Researcher: The surface this antibody Fv covers is a patch of loops and adjoining helix on CheD, a probable chemoreceptor glutamine deamidase from Natrialbaceae.

Target: MAEPTPIQVGISEYDFSTDGRPLVTNGVGSCVVVVLVDDKASVSGMLHFMLPESRQTGNRDHDAKFADTGIEEMIAAFEAHGGRLTRAWAKLAGGASMFDFDGFDVPIGEQNVEAARDILAAQDVPLRATDVGGNEGRQVTFEPSSGDLLVKTADGGVRRL

Starting Fv: VH: EVQLVESGGGLVQPGGSLRLSCATSGYINPYTPTHWVRQAPGKGLEWVASILQKDGSTNYNQRFKGRFTISLDKSKRTAYLQMNSLRAEDTAVYYCASNYGLILLYWGQGTLVTVSS VL: DIQMTQSPSSLSASVGDRVTITCRASQSLDFLEVDLLHWYQQKPGKAPKVLISYASYLQSGVPSRFSGSGSGTDFTLTISSLQPEDFATYYCQHVLSIPTTFGQGTKVEIK

Modeller: All structures and binding outcomes here are computed, not measured. Numbering runs sequentially along each chain, and residues not labelled heavy or light are the target's. The parent is the best design so far.

Researcher: Take light F31Y, L32M and L58Q. In CDR-L1, light F31 packs against M50 and F101, and light L32 against M50; light L58 grazes Q56. Stronger binder, weaker, or no change?

Modeller: Stronger, by prediction, so this becomes the parent. The tyrosine keeps both partners, the glutamine stays peripheral, and the flexible methionine also reaches I11. That extra hydrophobic packing may help, though no mutation is isolated.

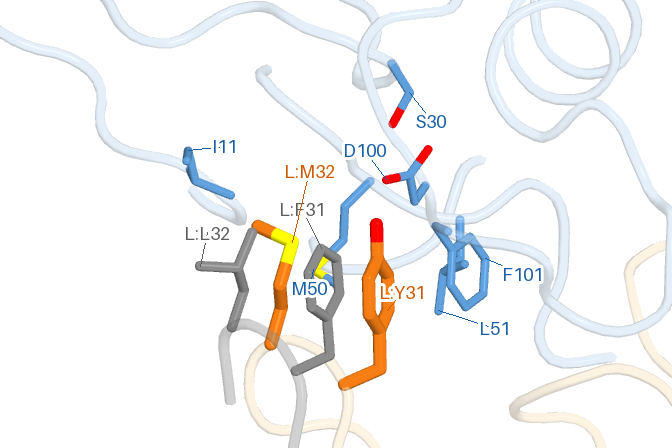
Light F31Y and L32M near I11, M50 and F101, with old side chains gray, new ones orange and target residues blue. The close-ups each come from a single predicted structure, whose polar contacts are dashed; the text counts only contacts that most of the models share.

Researcher: Next are heavy S50E and N59H, with light Y57H. Both heavy residues contact D105; light Y57, in CDR-L2, lies against S54, Q56 and F66 and hydrogen-bonds to D63. Is affinity enhanced?

Modeller: No, predicted affinity is diminished. The glutamate puts negative charge beside D105, probably repelling it. The heavy histidine finds no steady partner, and the light one keeps only Q56 and F66.

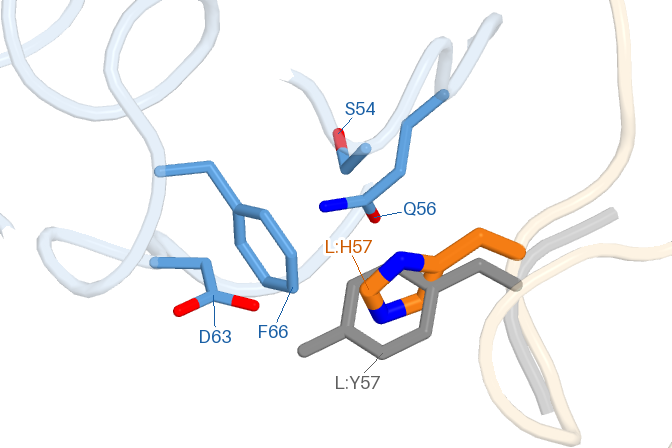
Light Y57H with S54, Q56, D63 and F66.

Researcher: Heavy T32 brushes Q111, light L36 meets F101, and light Y57 bonds to D63. With heavy T32L, light L36F and light Y57F, would binding stay the same?

Modeller: No, it is expected to fall sharply. Light F36 adds L51, but heavy L32 makes no stable contact and light Y31 loses M50. Light F57 lacks the hydroxyl that bonded to D63, one possible cost.

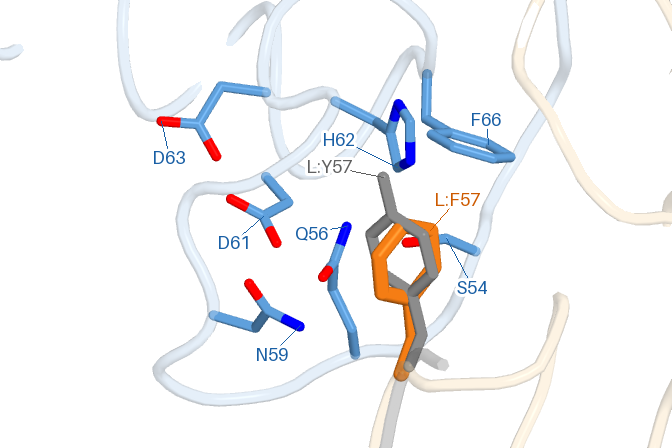
Light Y57F with Q56, D61, H62, D63 and F66.

Researcher: Light T100, in CDR-L3, rests against F104. Tell me if light T100I compromises binding.

Modeller: Yes, in the prediction. Isoleucine loses F104 and only skims D105, while light L36 loses F101. Despite being more hydrophobic, it apparently fits less well than the smaller threonine.

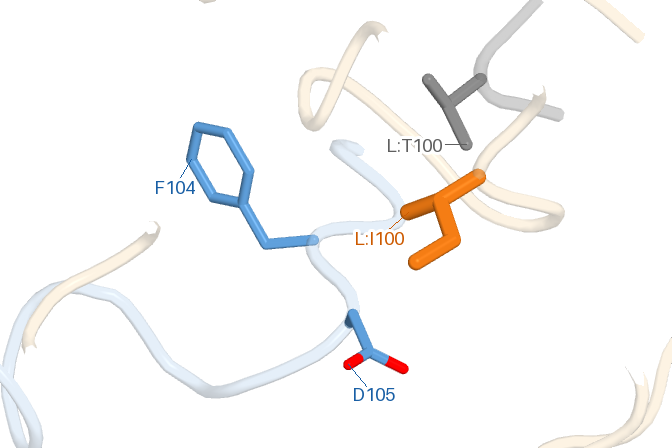
Light T100I with F104 and D105.

Researcher: Heavy Y27 grazes D118, light Y57 lies against F66 and its neighbours, and light I98 covers F104 and D105. Is heavy Y27W with light Y57W and I98F an upgrade?

Modeller: No, a large predicted downgrade. The complex cannot be placed reliably, so contacts offer no explanation. The added bulk may be hard to accommodate.

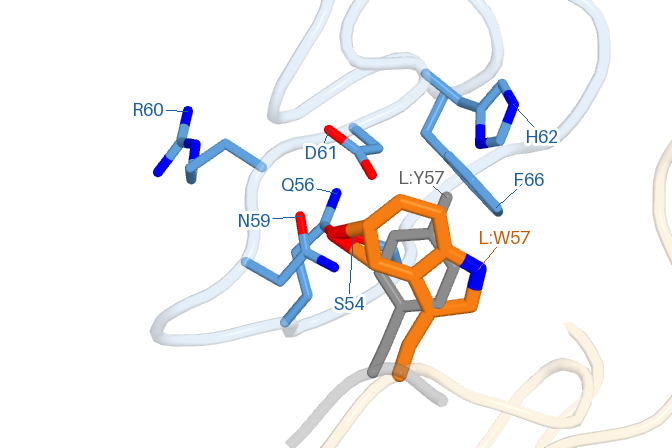
Light Y57W with S54, Q56, H62 and F66.

Researcher: Consider heavy Y31A and G101Y, with light Y57S. Heavy Y31 contacts helix residues E110, Q111 and E114, heavy G101 skims P52, V106 and Q111, and light Y57 spans S54, Q56, D63 and F66. Worth synthesizing for tighter binding?

Modeller: No, it probably binds far worse. The alanine loses E114, and the serine touches only R55. The new tyrosine reaches P52, E53 and A115, but that apparently cannot offset removing two rings elsewhere.

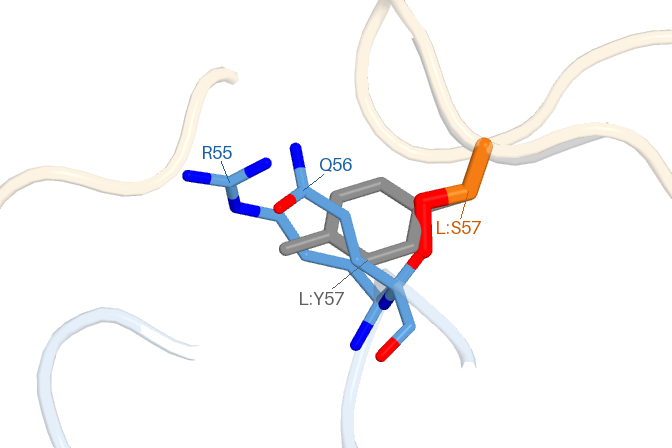
Light Y57S with R55 and Q56, the old binder overlaid on the new pose.

Researcher: What about heavy N29H, Y31K and G101S? Heavy N29 touches E114, heavy Y31 lines the helix, and heavy G101 has only glancing contacts. Stronger, weaker or unchanged?

Modeller: Predicted to be much weaker. The histidine keeps E114, the serine meets P52, and the lysine forms a salt bridge with E110 but loses Q111 and E114. Other contacts with F101, F104 and D105 disappear, perhaps outweighing the charge pairing.

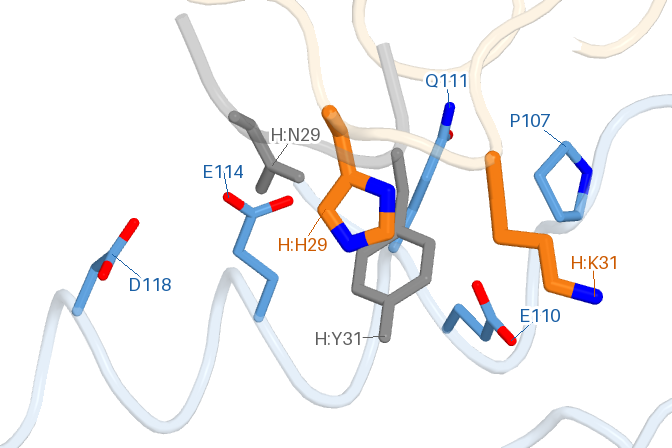
Heavy Y31K and N29H with E110, Q111 and E114.

Researcher: Heavy N59 touches D105, light Y31 packs against M50 and F101, and light Y57 bonds to D63. Does heavy N59D with light Y31R and Y57R enhance affinity?

Modeller: No, computed affinity drops. Light R57 pairs with D63, but light R31 gives up M50, and heavy D59 crowds D105 with like charge. Repulsion and lost hydrophobic packing are plausible causes.

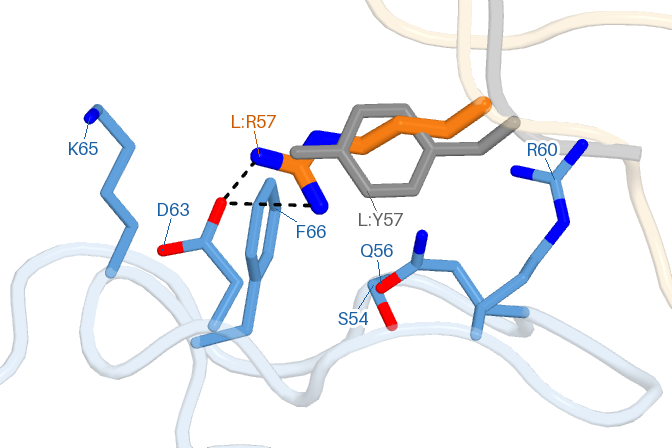
Light Y57R with Q56, D63 and F66.

Researcher: In CDR-H3, heavy Y100 contacts E53 and R55, heavy L102 meets V106 and I108, and heavy L105 lies against R55. Would heavy Y100W, L102W and L105D leave binding the same?

Modeller: No, it is predicted to decrease. The tryptophans gain helix contacts and P107, and the aspartate pairs with R55. However, the pose shifts, I108 is lost, and other heavy residues release F104 and D105, suggesting the larger rings displace the binder.

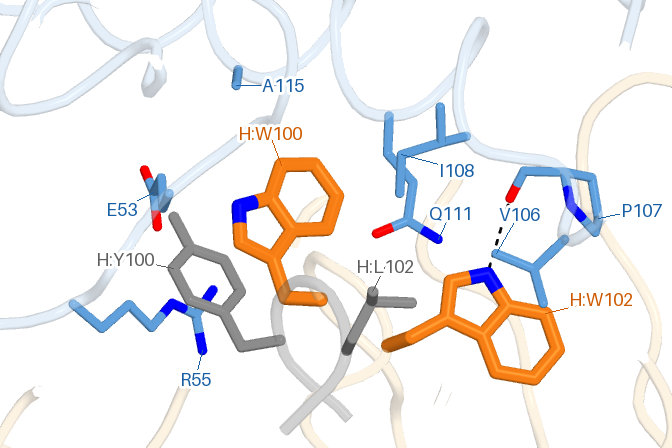
Heavy Y100W and L102W with E53, V106, P107 and Q111.

Researcher: Heavy N29, in CDR-H1, touches E114. Does heavy N29R compromise binding?

Modeller: It doesn't; predicted binding strengthens, making this the parent. Arginine keeps E114, adds A115, and forms salt bridges with E53 and D118. Its length and positive charge seem to suit this acidic meeting of loop and helix.

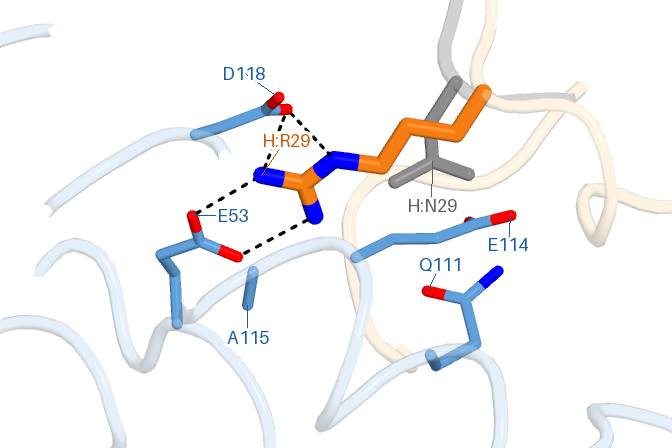
Heavy N29R with E53, E114, A115 and D118.

Researcher: Heavy P33 skims D105, V106 and Q111, light Q58 grazes the loop around Q56, and light I98 covers F104 and D105. Is heavy P33L with light Q58L and I98T an upgrade?

Modeller: Yes, a predicted upgrade, and all three carry forward. Heavy L33 settles against V106, while the restored light L58 remains peripheral. Light T98 hydrogen-bonds to D102 and the D105 backbone, and light L96 bonds backbone to backbone with G103. Both packing and polar pairing may contribute.

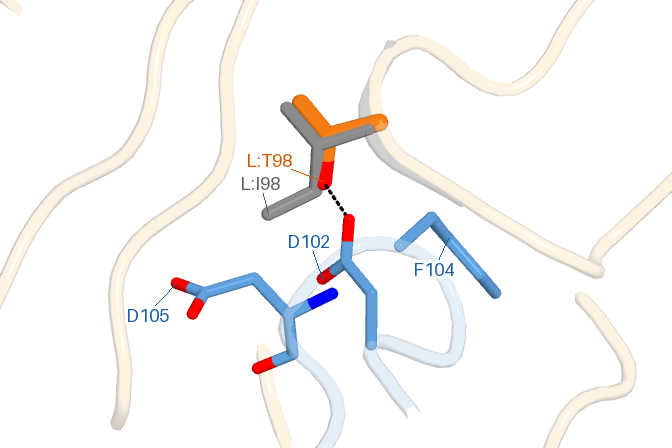
Light I98T with D102, F104 and D105.

Researcher: Heavy R29 bridges E53 and D118, light L96 contacts F101 and G103, and light T98 bonds to D102 and D105. Is heavy R29Y with light L96R and T98R worth making?

Modeller: No, it is expected to bind far worse. The tyrosine hydrogen-bonds to D118, but both salt bridges go. Light R96 barely reaches the loop, and light R98 trades the threonine's hydrogen bonds for a D105 salt bridge, apparently too little compensation.

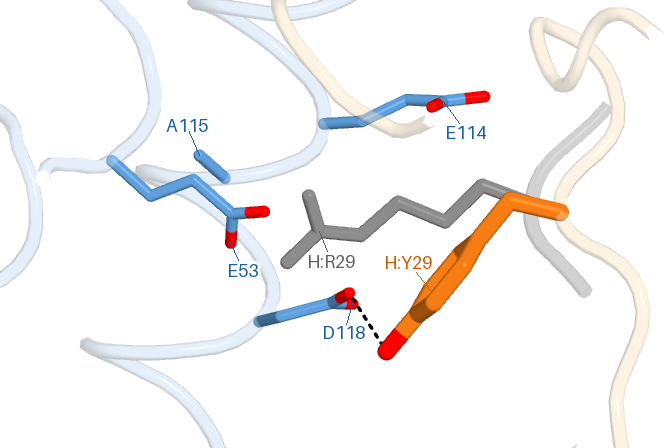
Heavy R29Y with E53, E114 and D118.

Researcher: Now heavy R29N and Y31E, with light Y31F. Heavy R29 holds E53 and D118, heavy Y31 runs from P107 to E114, and light Y31 meets M50 and F101. Stronger, weaker or unchanged?

Modeller: Weaker, as modelled. The phenylalanine keeps both partners, so the heavy mutations are likelier causes: asparagine forfeits the salt bridges, and glutamate faces the like charge of E110.

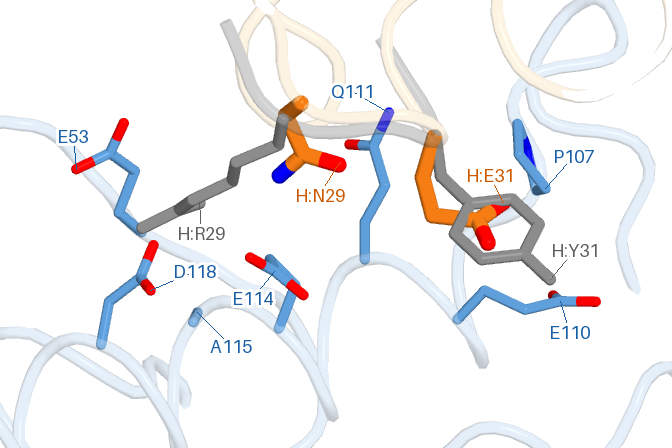
Heavy Y31E and R29N with E53, E110, E114 and D118.

Researcher: Heavy Y100 lies against E53 and R55, heavy Y106 grazes R55, and light Y54 meets S54 and F66. Does heavy Y100N and Y106L with light Y54W enhance affinity?

Modeller: No, predicted affinity is greatly diminished. The tryptophan adds L51 and a bond to the E53 backbone, and the asparagine also bonds to E53. Neither heavy replacement holds R55, so losing aromatic cover there may matter.

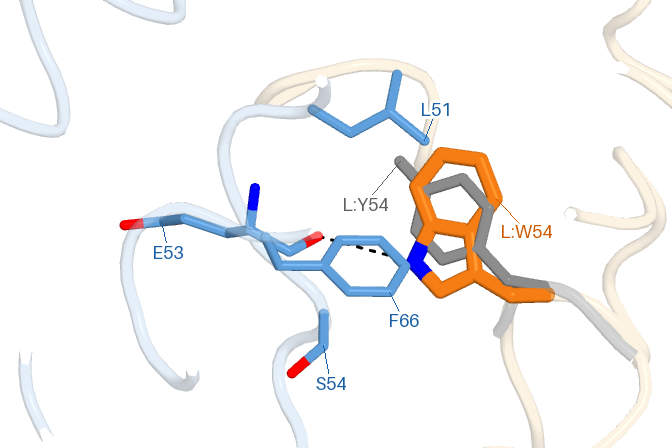
Light Y54W with L51, E53, S54 and F66.

Researcher: Heavy Y27 brushes D118, heavy Y106 brushes R55, and light Y54 packs against S54 and F66. With heavy Y27F, heavy Y106D and light Y54P, would binding stay the same?

Modeller: No, it is expected to decrease. The aspartate pairs with R55, but the phenylalanine has no steady partner and the proline hardly reaches F66. Light S53 also loses its bond to the S54 backbone, so proline may distort CDR-L2.

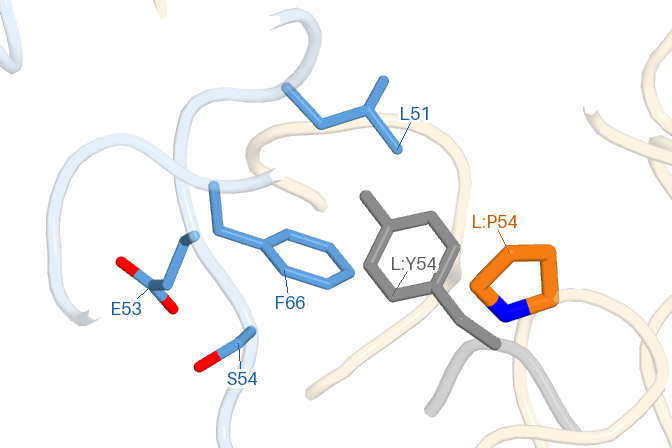
Light Y54P with L51, E53, S54 and F66.

Researcher: Which design is best overall?

Modeller: The one carrying heavy N29R and P33L with light F31Y, L32M and I98T. Its predicted binding is far better than the start's, and its interface is modelled confidently.

Final Fv: VH: EVQLVESGGGLVQPGGSLRLSCATSGYIRPYTLTHWVRQAPGKGLEWVASILQKDGSTNYNQRFKGRFTISLDKSKRTAYLQMNSLRAEDTAVYYCASNYGLILLYWGQGTLVTVSS VL: DIQMTQSPSSLSASVGDRVTITCRASQSLDYMEVDLLHWYQQKPGKAPKVLISYASYLQSGVPSRFSGSGSGTDFTLTISSLQPEDFATYYCQHVLSTPTTFGQGTKVEIK

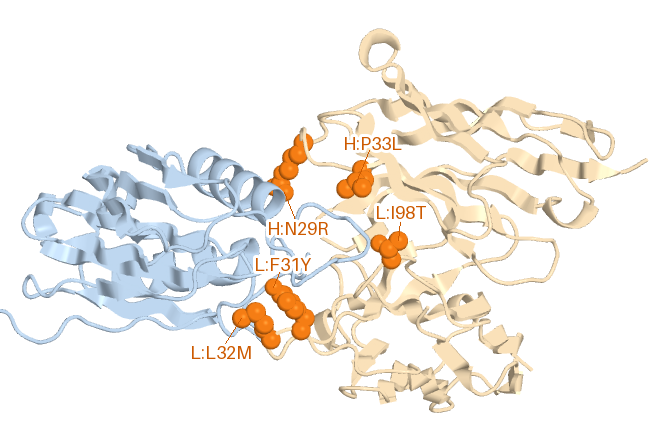
The final complex, target pale blue and binder pale orange, with side chains that differ from the start as orange spheres.

Researcher: What does this target want from a binder?

Modeller: The predictions favor arginine at heavy 29 for E53 and D118, and threonine over isoleucine at light 100 beside F104. Both rest on single mutations.

Less certainly, they favor tyrosines at heavy 31 along the helix, heavy 100 against R55, and light 54 and 57 around F66. Hydrophobic side chains suit light 31 and 32 over M50, and heavy 33 and 102 against V106, while a small polar residue suits light 98 near D102.

They disfavor acids facing D105 or E110, extra bulk in CDR-H3, and salt bridges gained at the expense of existing packing or hydrogen bonds.